# A minibinder on the head-tail adaptor protein of Bradyrhizobium

The surface this binder covers on the Bradyrhizobium head-tail adaptor protein is made of strands, loops and a short stretch of helix. It offers exposed backbone, nonpolar side chains and several arginines. All structures and outcomes here are computed, and none was measured in an assay.

Target sequence: MTSAGDLRHRLGFFRRPVVSDGHGNVEGAFPADPEFSCSADVKVRFGGETVLAARLQGQQTATITVRRSVATLAVTTDWRIQDERDGTIWNIRSGPVDPDDGRMWLEFLCQSGVAT

Starting binder, 66 residues: NNPYESKEEEIIDLIYGIKYDKLNVKWFKENLRTGAFKDKKLGKESIAYTEKQIEQAKKRLKEVLQ

Predicted structure:
């Protein structure tokens, strides 16, 4: 259950561009600037053997929660997130999901520490 | 169904929701002004949606406080 309490993080959301190489569209590199930024809660997950194994390899899994909006609804697993305070890069593994059908919040399952 | 266990819990969520919605409107407007929202339609729709959420939350807050 998502608490509306403390969205202490400012996260930038980066959209992967589609570029043409003359034969069709291909995915490009992420841009230097985010498509938008918003407030978010980042809850790093602990426990379970899979989560522990990822942490021992320098990876972290987190549930990232944002306010529901047209912009945050447009985010898909092809996007990337960067924490604007500490620079952490979060890859999106699933979401957005509206927890409890409350129509107030969206959750993403994210993983950090993967290449780049 | 009311997902909150108490009126106090709902009031707190409404207040913080309004706070962060107002902050997000400010940032979305700045993103439009600076060109960071490359899809201007998405940016404008996000502002309108978020402002509607703020008004709905204010209305709900009045109802809960009565």
């Amino acid at each position: 259950m998502t608490s509306a309490g403390d969205l202490r993080h400012r996260l930038g959301f980066f959209r992967r561009p589609v570029v043409s190489d003359g034969h069709g569209n291909v995915e490009g590199a992420f841009p230097a600037d985010p498509e938008f930024s918003c407030s978010a809660d980042v809850k790093v997950r602990f426990g379970g053997e899979t989560v522990l194994a990822a942490r021992l390899q320098g990876q972290q899994t987190a549930t990232i929660t944002v306010r529901r909006s047209v912009a945050t609804l447009a985010v898909t697993t092809d996007w990337r997130i960067q924490d604007e305070r500490d620079g952490t890069i979060w890859n999106i593994r699933s979401g957005p999901v509206d927890p409890d059908d409350g129509r107030m919040w969206l959750e993403f399952l994210c993983q950090s520490g993967v290449a780049t | 169904n009311n997902p909150y266990e108490s009126k106090e819990e709902e009031i707190i969520d409404l207040i913080y929701g309004i706070k962060y919605d107002k902050l997000n409107v400010k940032w979305f407007k700045e993103n439009l002004r600076t060109g960071a929202f490359k899809d201007k339609k998405l940016g404008k729709e996000s502002i309108a949606y978020t402002e509607k959420q703020i008004e709905q939350a204010k209305k709900r807050l009045k109802e809960v406080l009565q």

The binder's first helix runs past target A4 to L7, R67 and the strand carrying S39. A connecting loop meets target F36, and the second helix lies along target R68 to A74. Each step makes substitutions in the best design so far, initially the starting binder.

## Both helices and the loop between them

Step 1 makes Y20E and D21H, and the variant ranks below the starting design for predicted binding. In the first helix, binder Y20 rests against target L7 and S39 and hydrogen-bonds to the L7 backbone, while binder D21 forms a salt bridge with target R67. The variant cannot be placed reliably, and losing either the ring or the charge pair could be responsible.

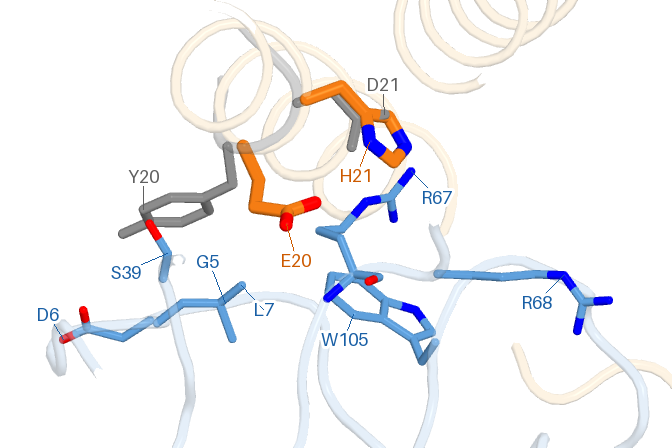
Y20E and D21H laid onto the earlier pose, with old side chains gray, new ones orange and target residues, including L7, S39 and R67, blue. Here and below, any dashes link polar atoms that lie close in one sampled model; the text counts only contacts that most of the models share.

Step 2 pairs L42F with S46I, and the prediction is greatly weakened binding. In the second helix, binder L42 sits against target V70, A71 and A74, and binder S46 hydrogen-bonds to the A71 backbone. No dependable pose emerges, but larger side chains may crowd this spot, and isoleucine has no hydroxyl to offer.

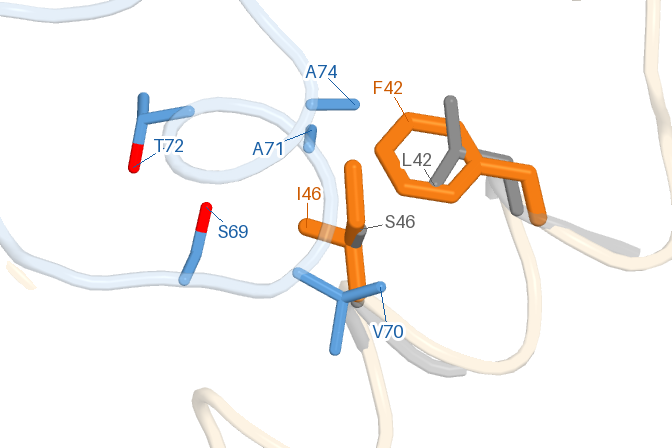
L42F and S46I overlaid on the earlier pose beside target V70, A71 and A74.

With S46T applied in step 3, binding is expected to fall. Threonine keeps a hydroxyl that could reach the target A71 backbone, so its extra methyl group may be the obstacle, although its placement is uncertain.

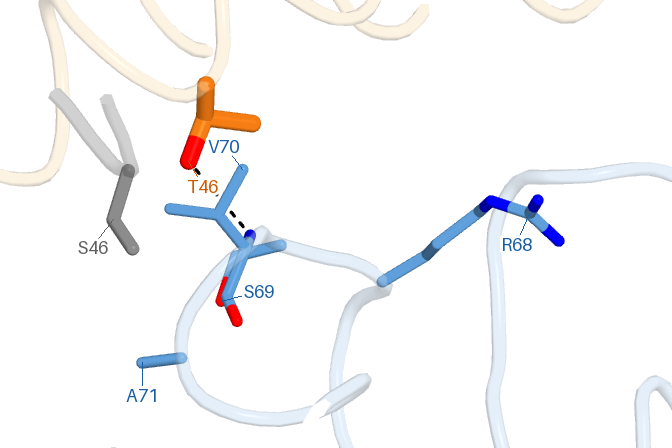
S46T beside target S69, V70 and A71.

In step 4, D13N and T50Y make the modelled interaction much weaker. Binder D13, in the first helix, hydrogen-bonds to the target A4 backbone, while binder T50, in the second, only grazes target S69. Without a trustworthy pose, the lost charge and the added bulk remain equally plausible causes.

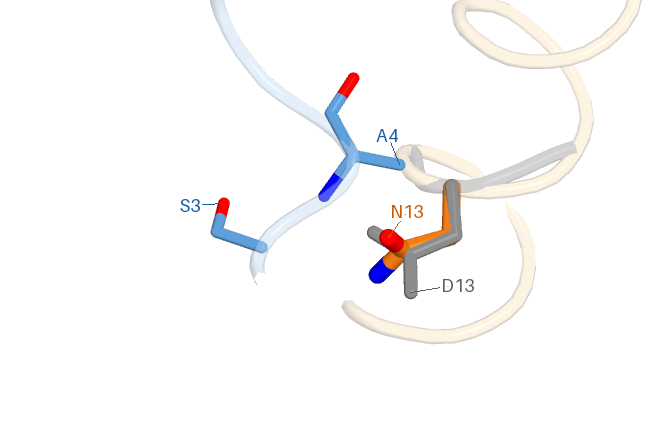
D13N overlaid on the earlier pose near target S3 and A4.

Carrying Y20S in step 5, the binder is predicted to fall far short of the starting design. Its position on the target is unresolved, but this single substitution suggests that the tyrosine matters. Serine also has a hydroxyl, yet probably cannot reach the target L7 backbone or cover L7 and S39 as the ring does.

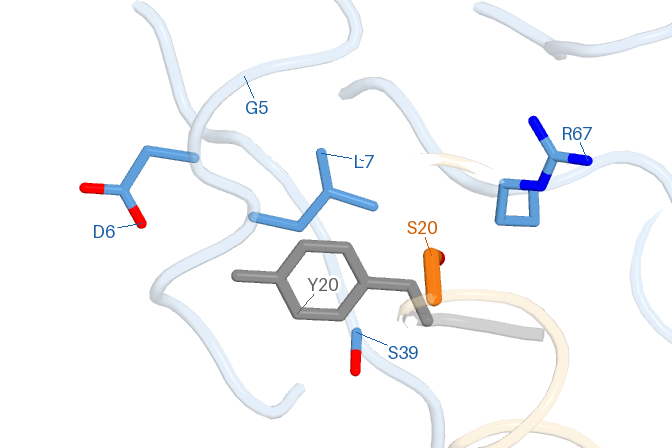
Y20S overlaid on the earlier pose near target L7 and S39.

Step 6, F28T with N31L, ranks lower for predicted binding. Late in the first helix, binder F28 leans on target A71, and binder N31 brushes target E35 to S37. Losing the aromatic ring or the polar amide might explain the drop, but the new contacts are unknown.

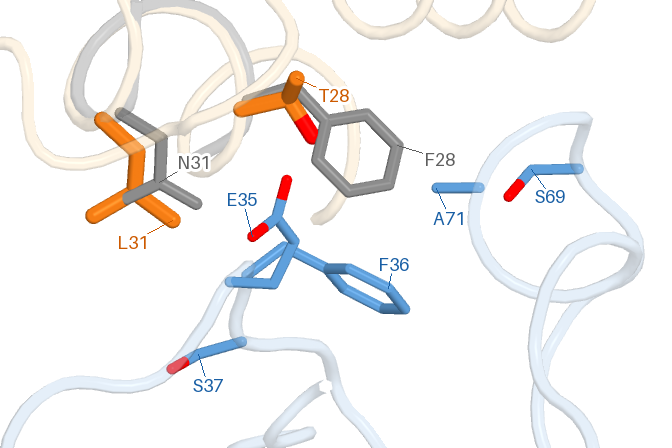
F28T and N31L overlaid on the earlier pose near target E35, F36, S37 and A71.

For step 7, D21W with S46V, the computed verdict is much weaker binding. Tryptophan cannot form the salt bridge to target R67, and valine's side chain cannot hydrogen-bond to the target A71 backbone. Either loss could contribute, and no clear pose is found.

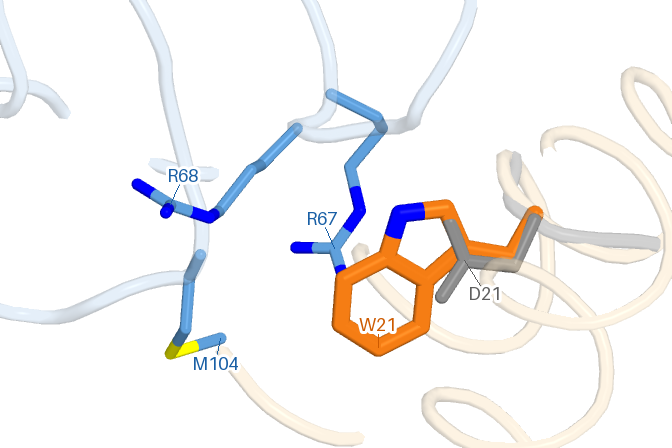
D21W overlaid on the earlier pose near target R67, R68 and M104.

With D13L, Y16I and F37V in step 8, predicted binding drops sharply. Beforehand, binder D13 bonds to the target A4 backbone, binder Y16 covers target A4 and G5, and F37 in the binder's loop meets target F36. A polar group and two rings disappear together and the pose becomes uncertain, so no single cause can be assigned.

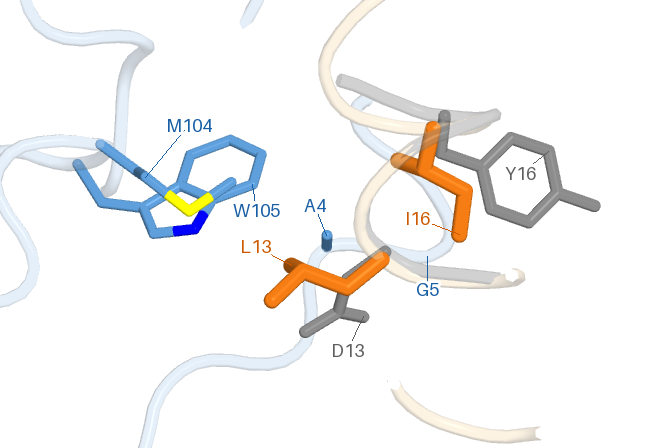
D13L and Y16I overlaid on the earlier pose near target A4, G5 and M104.

In step 9, D13E and K38E make the computed interaction far weaker. Glutamate lengthens the side chain that bonds to target A4. It also reverses the charge of binder K38, a loop residue lightly touching target P31 and E35. Repulsion from E35 is conceivable, but there is no reliable pose to support it.

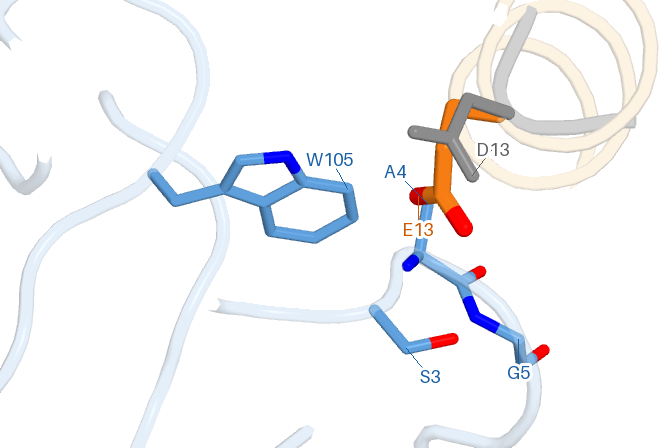
D13E overlaid on the earlier pose near target S3, A4 and G5.

Given L23P and K38L in step 10, the binder is expected to trail the starting design by a wide margin. Binder L23 only skims target S39, and binder K38 is similarly peripheral, so the old contacts explain little and the new ones are unresolved. Proline lacks a backbone NH and may disrupt the first helix.

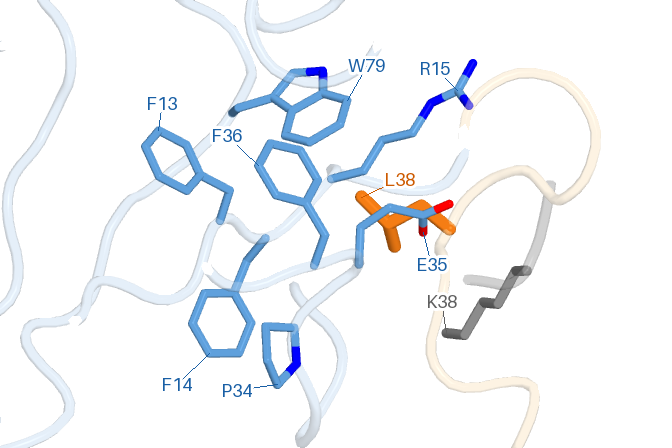
K38L overlaid on the earlier pose near target R15, P34 and E35.

Step 11, S46N, ranks lower for predicted binding and yields no settled pose. Asparagine can hydrogen-bond, but like threonine, valine and isoleucine it is larger than serine. Together these variants suggest that there is little room beside the target A71 backbone. No substitution has been kept up to this point.

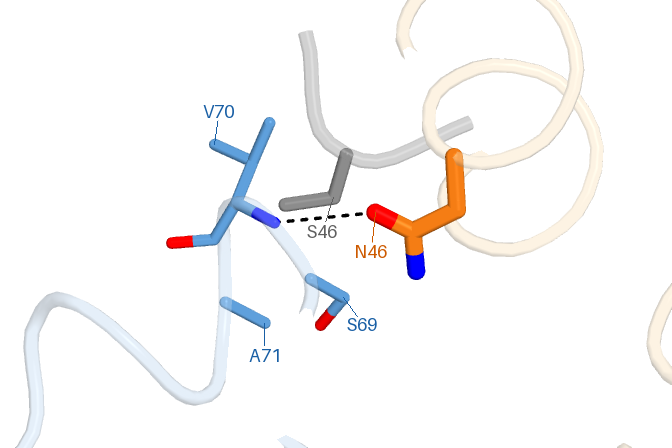
S46N beside target S69, V70 and A71.

## The first helix along the target strand

For step 12, W27D with K40P, predicted binding is about unchanged, and neither substitution is kept. Binder W27 lies against target R10, C38 and S39, whereas D27 forms a salt bridge with R10. Binder position 40 makes no lasting contact in either form. Elsewhere, hydrogen bonds to the target A4 and S39 backbones disappear, as does packing on target A74. The new charge pair may offset these losses.

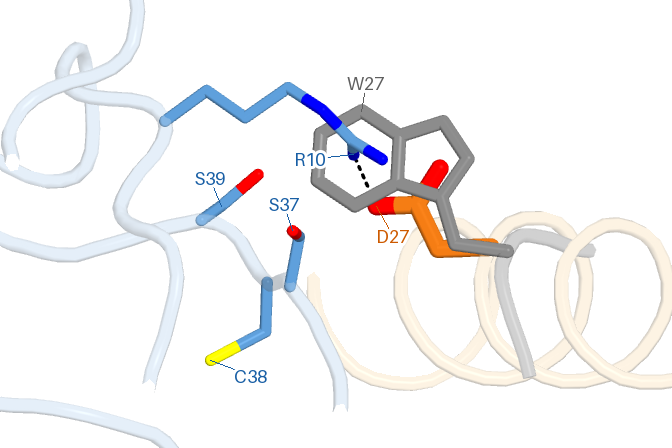
W27D beside target R10, C38 and S39.

With N24D in step 13, predicted binding is greatly enhanced, and this becomes the best design so far. Like the asparagine, binder D24 touches target C38 and hydrogen-bonds to the S39 backbone. Further along, binder N31 gains packing on target F36 and a bond to the S37 backbone. The local contacts do not explain the gain, though a carboxylate may accept a stronger hydrogen bond and suit the nearby target arginines.

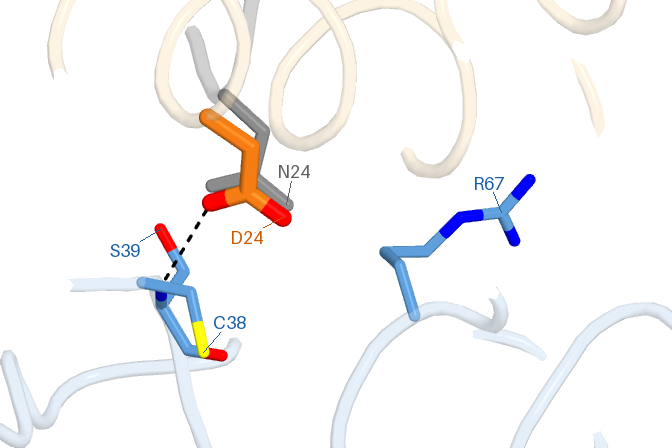
N24D beside target C38, S39 and R67.

Relative to that design, D21R and F28L in step 14 make the modelled interaction far weaker, and both are dropped. Arginine puts a positive charge where binder D21 pairs with target R67, while leucine removes the ring lying against target F36 and A71. Both could hurt, and the variant has no convincing pose.

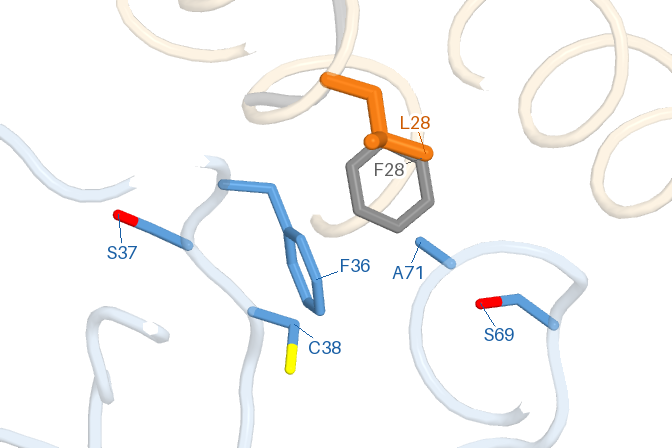
F28L overlaid on the earlier pose near target F36 and A71.

## The amino-terminal edge

Carrying N1Q, E5K and E9N in step 15, the binder is predicted to outbind the best design so far, and all three are kept. None of these positions holds a steady contact before or after, although binder D13 now touches target M104. The contacts leave the improvement largely unexplained.

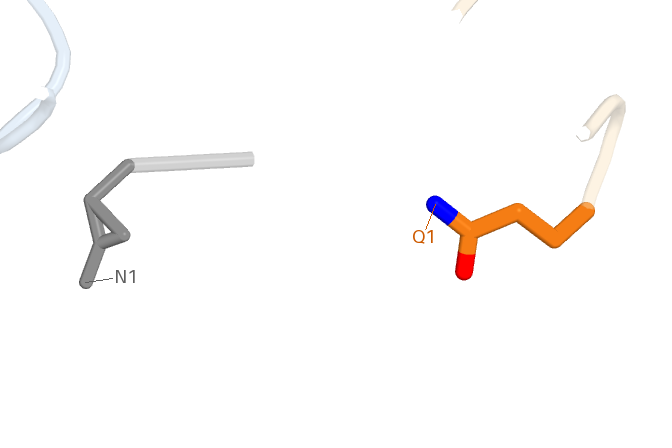
N1Q with the old binder laid onto the new pose, and no target residue near enough to draw.

## The patch around target R10 and F36

Step 16, W27D with N31R, ranks higher for predicted binding, and both carry forward. Binder D27 again trades tryptophan packing for a salt bridge with target R10. Binder R31 keeps the contact with target F36 but bonds to the P34 and E35 backbones instead of S37. Meanwhile, binder D24 loses target C38 and S39, and binder F28 loses target A71. Arginine's long reach and hydrogen-bond donors plausibly suit exposed carbonyls, though this step does not separate the two substitutions.

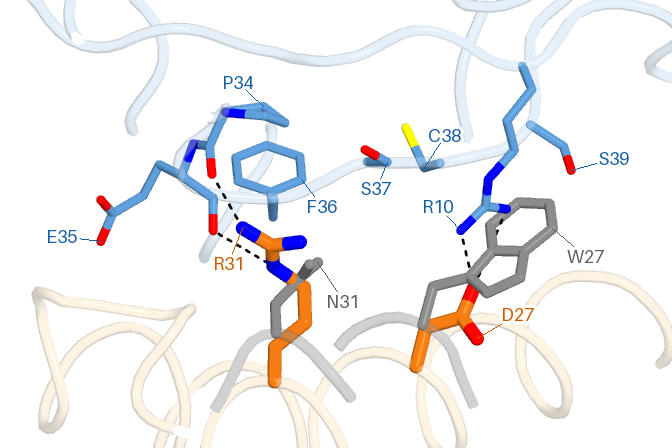
N31R and W27D beside target R10, P34, E35 and F36.

For step 17, K19L with R31M, the prediction is much weaker binding, so neither stays. Binder position 19 has no stable contact either way. Binder M31 lies against target F36 and S37 but cannot donate arginine's hydrogen bonds. Binder F28 loses target F36, binder F37 and K38 lose contacts with target E35, and K38 picks up target D33 and P34. This suggests that R31 helps seat the region, although K19L may also contribute.

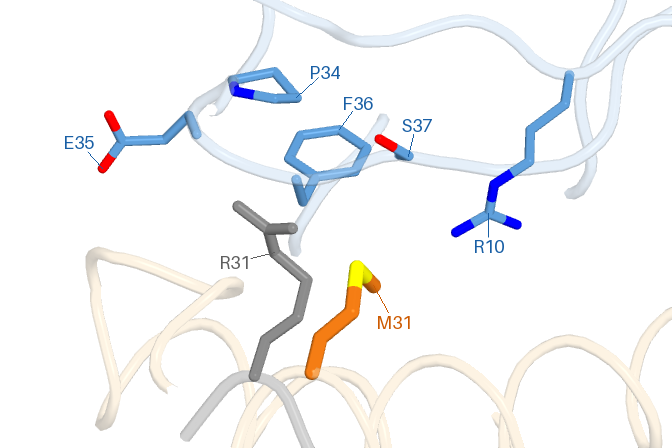
R31M beside target P34, E35, F36 and S37.

With D27W and F28W in step 18, binding is expected to improve, and both are kept. Binder W27 gives up the salt bridge and again covers target R10, C38 and S39. Where binder F28 touches only target F36, W28 spans F36, S69 and A71 and hydrogen-bonds to the S37 backbone. Binder D24 recovers target C38 and S39, and binder D21 packs against target R67, while binder E45 leaves target V70. An indole offers both a broad face and an NH donor, which may suit position 28, but the gain belongs to the pair.

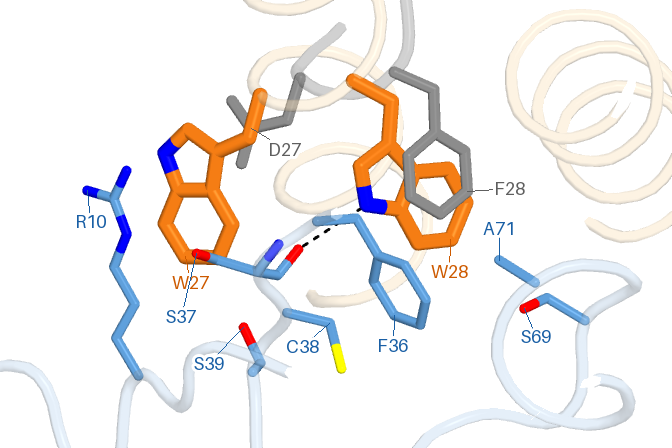
F28W and D27W beside target R10, F36, S37, C38 and A71.

## What this target wants from a binder

The design from step 18 is the best overall, with a confidently modelled interface and far better predicted binding than the start. It carries N1Q, E5K, E9N, N24D, F28W and N31R, with position 27 back to tryptophan.

Final sequence: QNPYKSKENEIIDLIYGIKYDKLDVKWWKERLRTGAFKDKKLGKESIAYTEKQIEQAKKRLKEVLQ

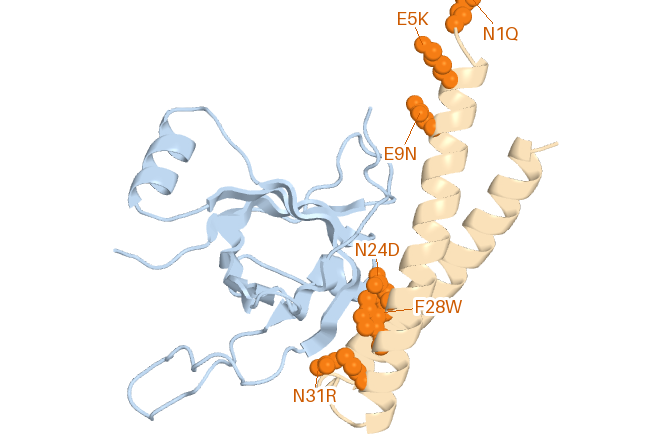
The whole final complex, with the target pale blue, the binder pale orange and side chains that differ from the start as orange spheres.

The predictions favor a binder that hydrogen-bonds to the target's exposed backbone while covering the side chains beside it. Along target P34 to S39, that means aspartate at binder position 24, the clearest single gain, together with tryptophan at 28 and arginine at 31, each introduced as part of a pair. Binder position 27 can meet target R10 with either an acid or an aromatic ring, and the best design uses the ring.

On either side, the predictions favor binder Y20 against target L7, an acid at binder position 21 facing target R67, and a small serine at binder position 46 beside target A71. Binder L42, Y49 and Q53 complete the contact with target R68 to A74, though none is tested alone.

The predictions argue most directly against shrinking binder Y20 or enlarging binder S46. With less certainty, because the substitutions come in combination, they also discourage replacing binder D13 or D21, removing the ring at 28, placing a nonpolar side chain at 31, or putting proline inside the first helix.